Nanobody mutations against a 4-oxalocrotonate tautomerase domain-containing protein

Target, a protein from Oceanospirillaceae or possibly one domain of it: MPFIHIKSLPFETAIDIQPVVEAITLDFAKGTDVAAEHVSATWEFFNAGHYAVAGKAPKYQPENSHPILVDLLAPDFHSKAHIEKMLSIVAESVSKRLGVSINNIFVNHRQAATGMVFDQGKVVRW

Starting nanobody (VHH): EVQLLESGGGEVQPGGSLRLSCAASGFAFSENAMSWYRQAPGKQREWVSIINWTGRTHYAESVKGRFTISRDNAKNTLYLQMSSLRAEDTAVYYCARPVPSPSAPSPFQPSYYWGQGTLVTVKP

Predicted starting complex, target first:
Amino acid sequence: MPFIHIKSLPFETAIDIQPVVEAITLDFAKGTDVAAEHVSATWEFFNAGHYAVAGKAPKYQPENSHPILVDLLAPDFHSKAHIEKMLSIVAESVSKRLGVSINNIFVNHRQAATGMVFDQGKVVRW
Amino acid sequence: EVQLLESGGGEVQPGGSLRLSCAASGFAFSENAMSWYRQAPGKQREWVSIINWTGRTHYAESVKGRFTISRDNAKNTLYLQMSSLRAEDTAVYYCARPVPSPSAPSPFQPSYYWGQGTLVTVKP
């Protein structure tokens, strides 16, 4: 399972996020061979002007100066090859589904340690 | 075919030491996390320790400071160095490889490849 959290400024031309996040979960599951029912994705817009890069805080998501920010949380039992695949697949999916350049996507992988996750009624160890 | 073969179990006096080994084949050992579990008679299998592919380790509180997990990627071998052994450490010890599971009921529950186990007995 990964948890995928996507953040951006508002788009000048409104985009319906619901089908986008739905498609991202399915793209991720297919590309990484993970069960779709265990992939979650959330989206959050910054308020206009609440994301600065190099002294610029625009109202709308730029094409190339302000990457779309993605947090990818996964358990630390994933292999090196699976981690690299997860990073590539989520970036490609976001790029495809939003119609944005893959060069304007930043993905940060975070690891959950064994014994640091409560899930399905228990502290989970691996 | 993934295979995990434990060895090094046996009988030991309280306070003694043993080193368990797990020979791994059928997968890219150096790129995968590996763990140890144990099962005492009449009890559920319990997690002991994990080492991930970067070499980071974690331990159950009951063994911390007494057990050391390590790996030799050149030999595809996982180790558990056990010291200051106690009667409550008596169990069958299992080498395990956690993997993502398409059929898992939870996002953070892996499937496992398991070895057959090696018995450790700490005599009174």

The site centered on target residues Pro75 to Lys80, together with Met1, His38 and loop residues from Thr114 to Trp126. Numbering is sequential along each chain and follows no antibody scheme. All structures and binding effects were computed rather than measured, so they may be mistaken. Each trial mutated the reference, meaning the best nanobody up to that point, and was compared with it.

Trial 1 made P102K in CDR3, where proline had only grazed target Asp33, Ala35 and His38. The result was a predicted gain. Lys102 lay against target Asp33, Val34 and Ala35 and formed a salt bridge with Asp33, so its reach and positive charge probably suited this loop. The variant became the reference.

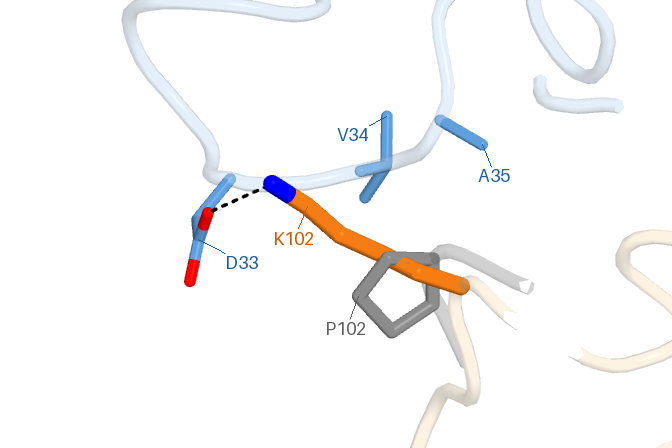
P102K beside target Asp33, Val34 and Ala35, with the old side chain gray, the new one orange and target residues blue. Only one of the repeated predictions is pictured each time, with dashes for its possible hydrogen bonds; the description keeps to bonds found in a majority of the models.

Trial 2 paired W53Y and H58N in CDR2. Trp53 had rested on target Lys80 and Ile83, and His58 on target Thr114. Predicted binding was essentially unchanged, and the reference stayed. Both replacements kept the same partners, which suggested that these smaller side chains were tolerated together.

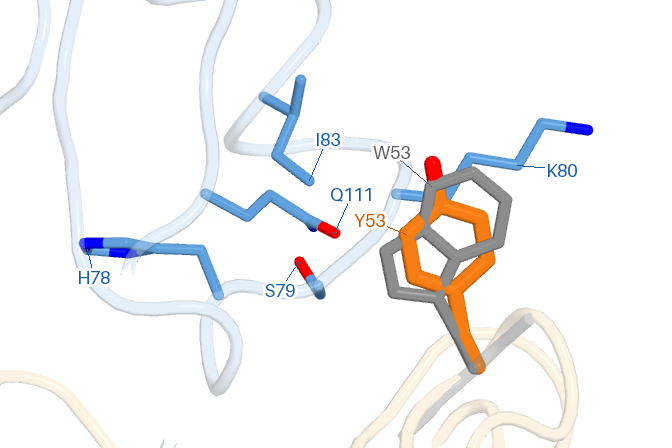
W53Y with target His78, Ser79, Lys80, Ile83 and Gln111.

Trial 3 combined P100Y and A104M in CDR3. Pro100 had sat against target Phe77 and His78, while the Ala104 backbone hydrogen-bonded to target His38. The pair was computed to be strongly unfavorable. The nanobody could not be placed reliably, leaving its new contacts unknown. Either larger side chain may have crowded the interface, or the loop may have needed the proline's stiffness.

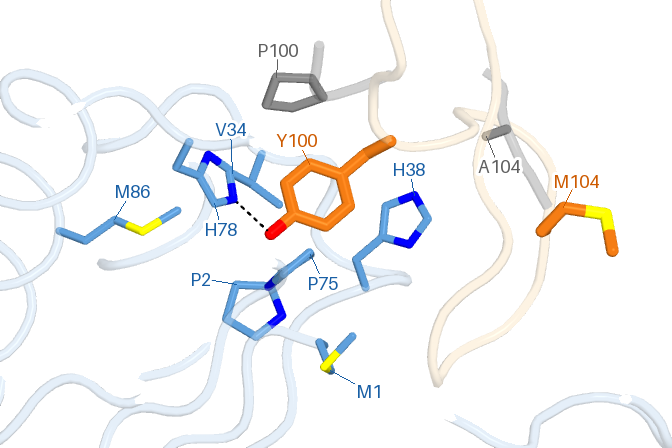
P100Y and A104M near target Met1, Val34, His38, Pro75 and His78.

Trial 4 introduced N32Y in CDR1 with K102P and A104S. Asn32 had brushed target Ser79, Lys102 had held the salt bridge, and Ala104 had bonded to target His38. The variant was inferior by the score. Tyr32 leaned on Ser79, Ser104 kept the backbone bond, and nanobody Gln109 reached target Val124, but Pro102 gave up target Asp33 and Val34. Undoing the gain of trial 1 probably contributed to the loss.

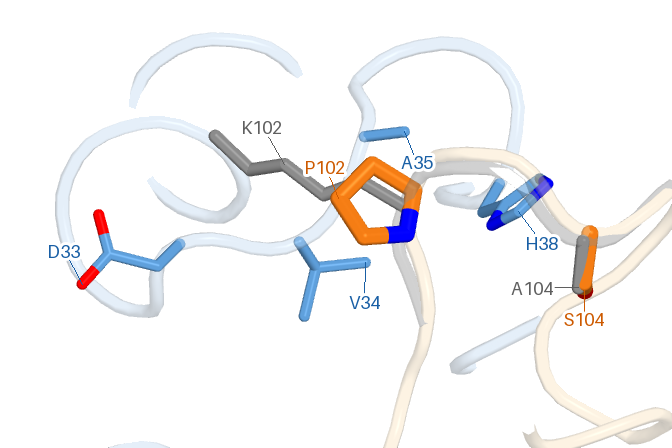
K102P and A104S with target Asp33, Val34, Ala35 and His38.

Trial 5 made P98I and K102V in CDR3. Pro98 had contacted target Phe77, and Lys102 the target loop from Asp33 to Ala35. A large predicted loss followed, with no dependable model of the complex. Valine cannot form a salt bridge, and isoleucine may have reshaped CDR3, but their effects could not be separated.

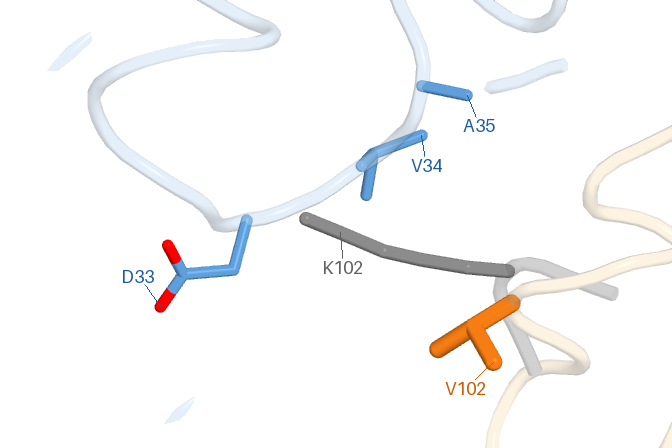
K102V beside target Asp33, Val34 and Ala35.

Trial 6 combined N32D, H58P and S101R. Asn32 and Ser101 had lightly touched target Ser79 and His38, respectively, and His58 had met target Thr114. The set was predicted to weaken binding. Asp32 and Pro58 kept their predecessors' contacts, while Arg101 lay against His38 and made a backbone hydrogen bond to it. Nanobody Tyr37, Asn52 and Trp53 also gained bonds to the target backbone. However, nanobody Glu31 lost its hold on target Lys80, and Lys102 its packing against target Asp33, which may have outweighed the additions.

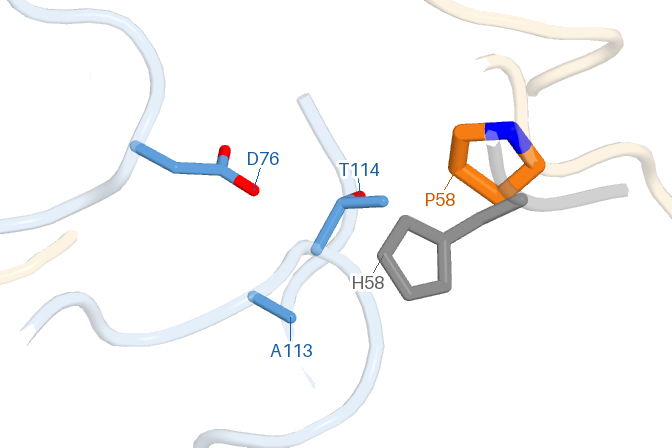
H58P with target Asp76, Ala113 and Thr114.

Trial 7 brought together N52T in CDR2 with A104S and P107G in CDR3. Asn52 had skimmed target Asp76 and Gln111, Ala104 had bonded to target His38, and Pro107 had rested on target Met1 and His38. This combination was computed to be favorable, and all three mutations entered the reference. Thr52 settled against Asp76, Ser104 kept the backbone bond, and Gly107 made only faint contacts. Nanobody Phe108 newly reached target Phe3 and Ala74, and Gln109 reached target Val124. A closer fit at threonine or a freer backbone at glycine could have helped, though neither was tested alone.

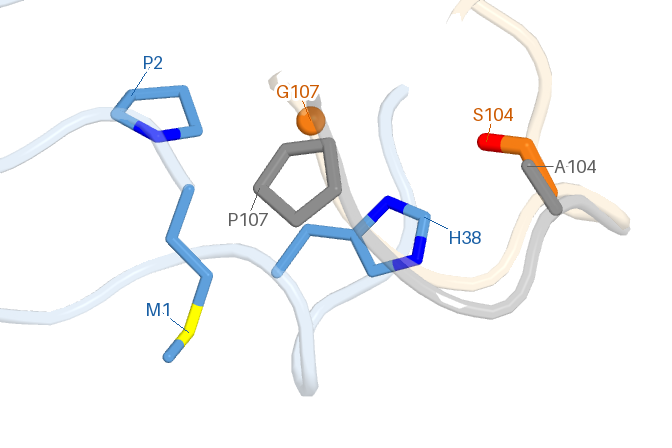
P107G and A104S near target Met1, Pro2 and His38.

Trial 8 tested W53Y alone, with Trp53 now lying against target Ser79 and Lys80. It gave a predicted loss. Tyr53 kept Lys80 but traded Ser79 for target Ile83, so the broader tryptophan ring may have fitted better here. The neutral result in trial 2 could have reflected either the accompanying H58N or the earlier reference, where the swap cost no contact.

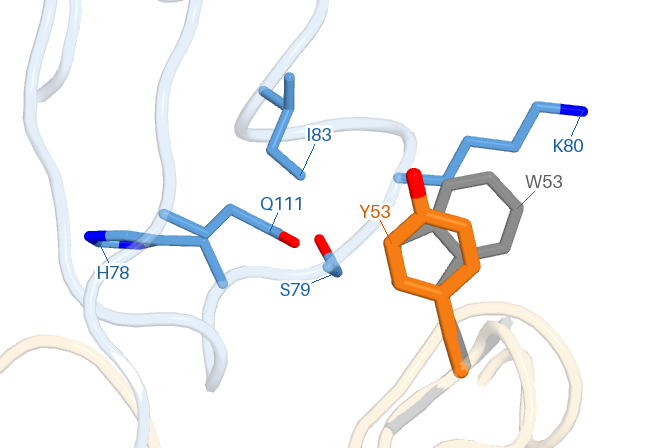
W53Y among target His78, Ser79, Lys80 and Ile83.

Trial 9 made E31R in CDR1. Glu31 had lain against target Lys80, with a hydrogen bond joining their backbones. The mutation was predicted to weaken binding greatly, and no trustworthy bound arrangement emerged. A likely reason was repulsion, since it replaced a negative charge with a positive one beside the lysine.

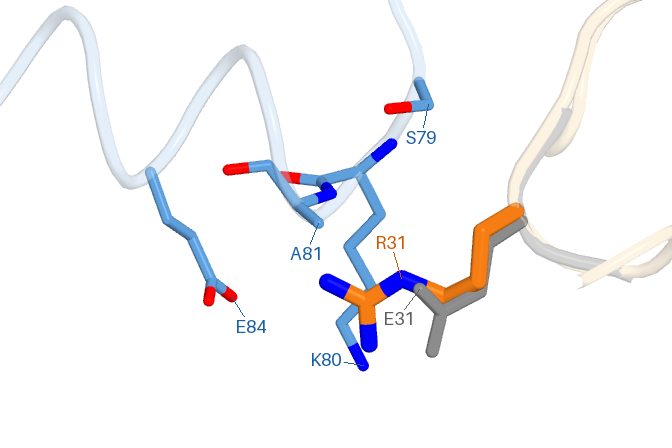
E31R laid onto the earlier design's pose, with target Ser79, Lys80, Ala81 and Glu84.

Trial 10 tested N32Y by itself, replacing an asparagine in marginal contact with target Ser79. It was computed to be unfavorable. Tyr32 made fuller contact with Ser79, so the contacts did not explain the loss.

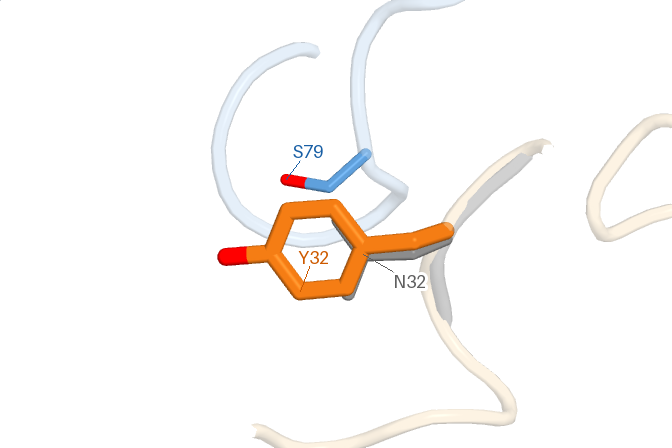
N32Y beside target Ser79.

Trial 11 paired W53M with the CDR3 mutation P105T. Trp53 had covered target Ser79 and Lys80, and Pro105 had met target Gln120. By the score, the variant was far inferior. Met53 retained only Lys80, and Thr105 had no stable partner. Packing was also lost between nanobody Lys102 and target Asp33, and between nanobody Phe108 and target Phe3. Removing a broad ring and a rigid proline together may have loosened both loops.

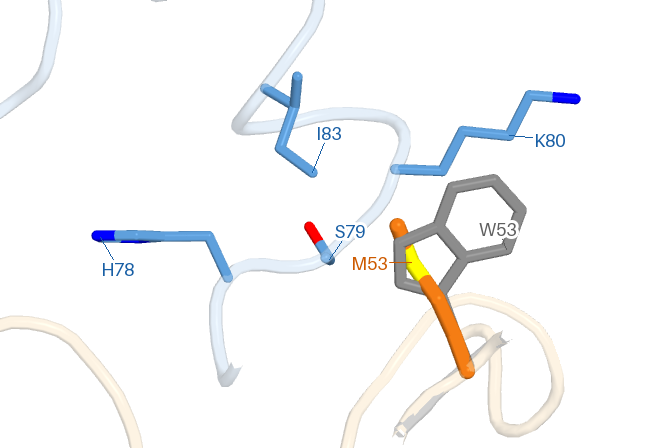
W53M with target His78, Ser79, Lys80 and Ile83.

Trial 12 combined N32Y with F108N in CDR3. Asn32 had grazed target Ser79, while Phe108 had occupied a hydrophobic pocket of target Met1, Phe3, Leu73, Ala74, Pro75, Ala112, Val117 and Trp126. The pair was predicted to strengthen binding, and both mutations were carried forward. Tyr32 rested on Ser79, and Asn108 kept Met1 and hydrogen-bonded to target Asp119, while nanobody Gln109 left target Val124. Because N32Y alone had been unfavorable on the same reference, the gain pointed to F108N, at least alongside Tyr32. The polar bond, or an easier loop fit, may have repaid the lost hydrophobic contact.

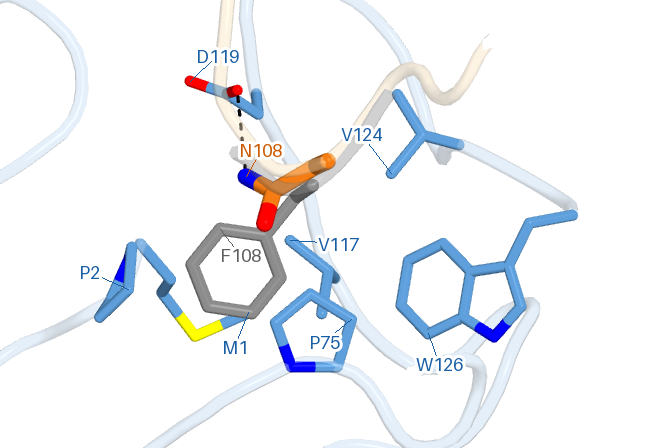
F108N among target Met1, Pro75, Val117, Asp119 and Trp126.

Trial 13 made P100S, at a proline nestled against target Phe77, His78 and His82. The predicted loss was large. Ser100 scarcely reached those rings, nanobody Ile50 lost target Thr114, and Lys102 lost target Val34 and Ala35. Proline probably supplied both a compact nonpolar surface and a loop shape that supported other contacts, which would also fit trial 3.

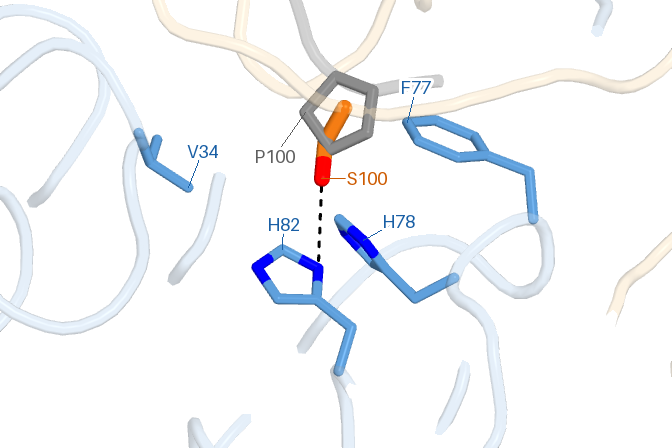
P100S with target Val34, Phe77, His78 and His82.

Trial 14 restored two starting residues through G107P and N108F. In the reference, the Gly107 backbone had hydrogen-bonded to target His38, and Asn108 had touched target Met1 and bonded to target Asp119. The reversal was computed to be highly unfavorable. Pro107 lay against Met1 and His38, and Phe108 against target Met1, Pro75, Val117 and Trp126, but both hydrogen bonds were gone. This stretch of CDR3 seemed better served by flexibility and polar bonds than by nonpolar bulk.

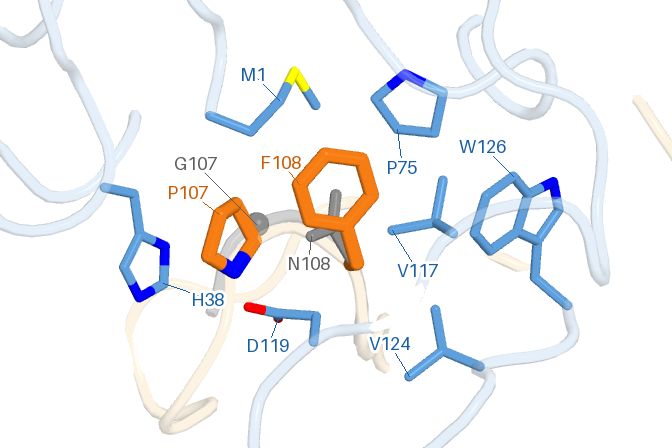
N108F and G107P near target Met1, His38, Val117, Asp119 and Trp126.

Trial 15 combined Y32Q, I50G and W53Q. Tyr32 had contacted target Ser79, Ile50 in CDR2 had met target Thr114 and Trp126, and Trp53 had covered target Ser79 and Lys80. The outcome was a large predicted loss, and the model gave no reliable placement. Removing so much packing surface at once was a plausible cause, though no single mutation could be blamed.

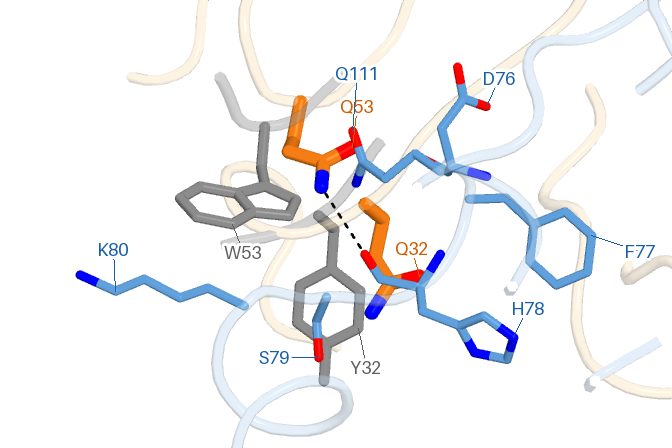
W53Q and Y32Q with target Asp76, Phe77, His78, Ser79 and Lys80.

The best design overall came from trial 12 and carried N32Y, N52T, P102K, A104S, P107G and F108N. It was far superior to the start by the score, and its interface was predicted with confidence.

Final sequence: EVQLLESGGGEVQPGGSLRLSCAASGFAFSEYAMSWYRQAPGKQREWVSIITWTGRTHYAESVKGRFTISRDNAKNTLYLQMSSLRAEDTAVYYCARPVPSKSSPSGNQPSYYWGQGTLVTVKP

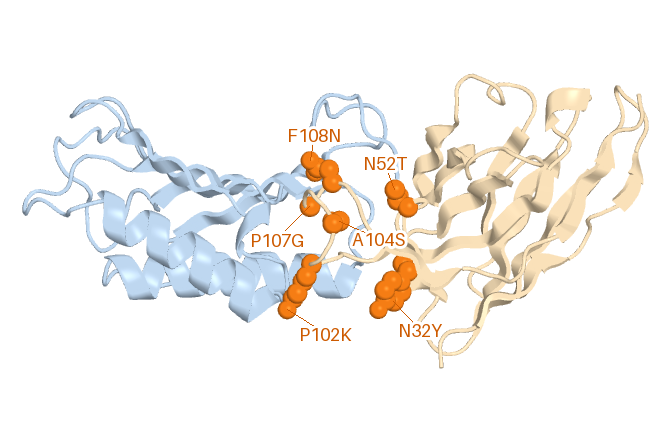
The whole final complex, with the target pale blue, the nanobody pale orange and side chains that differ from the start as orange spheres.

Against this target, the predictions favored a CDR3 with prolines at 98 and 100 against target Phe77 and its neighbors, and a long, positive side chain at 102 for target Asp33. They also favored glycine at 107 together with a small polar residue at 108, bonding to target His38 and Asp119. In the other loops they preferred glutamate to arginine at 31 and a broad aromatic ring at 53, both beside target Lys80. Nanobody Trp47 and Ile50 covered target Thr114 and Trp126, although neither was tested alone.

The predictions argued against a positive charge at nanobody position 31, replacing Pro100, giving up Lys102, adding Tyr32 on its own, and shrinking several CDR1 and CDR2 side chains together. Added contact alone was a poor guide, since the favored design had given up much of the hydrophobic packing at position 108.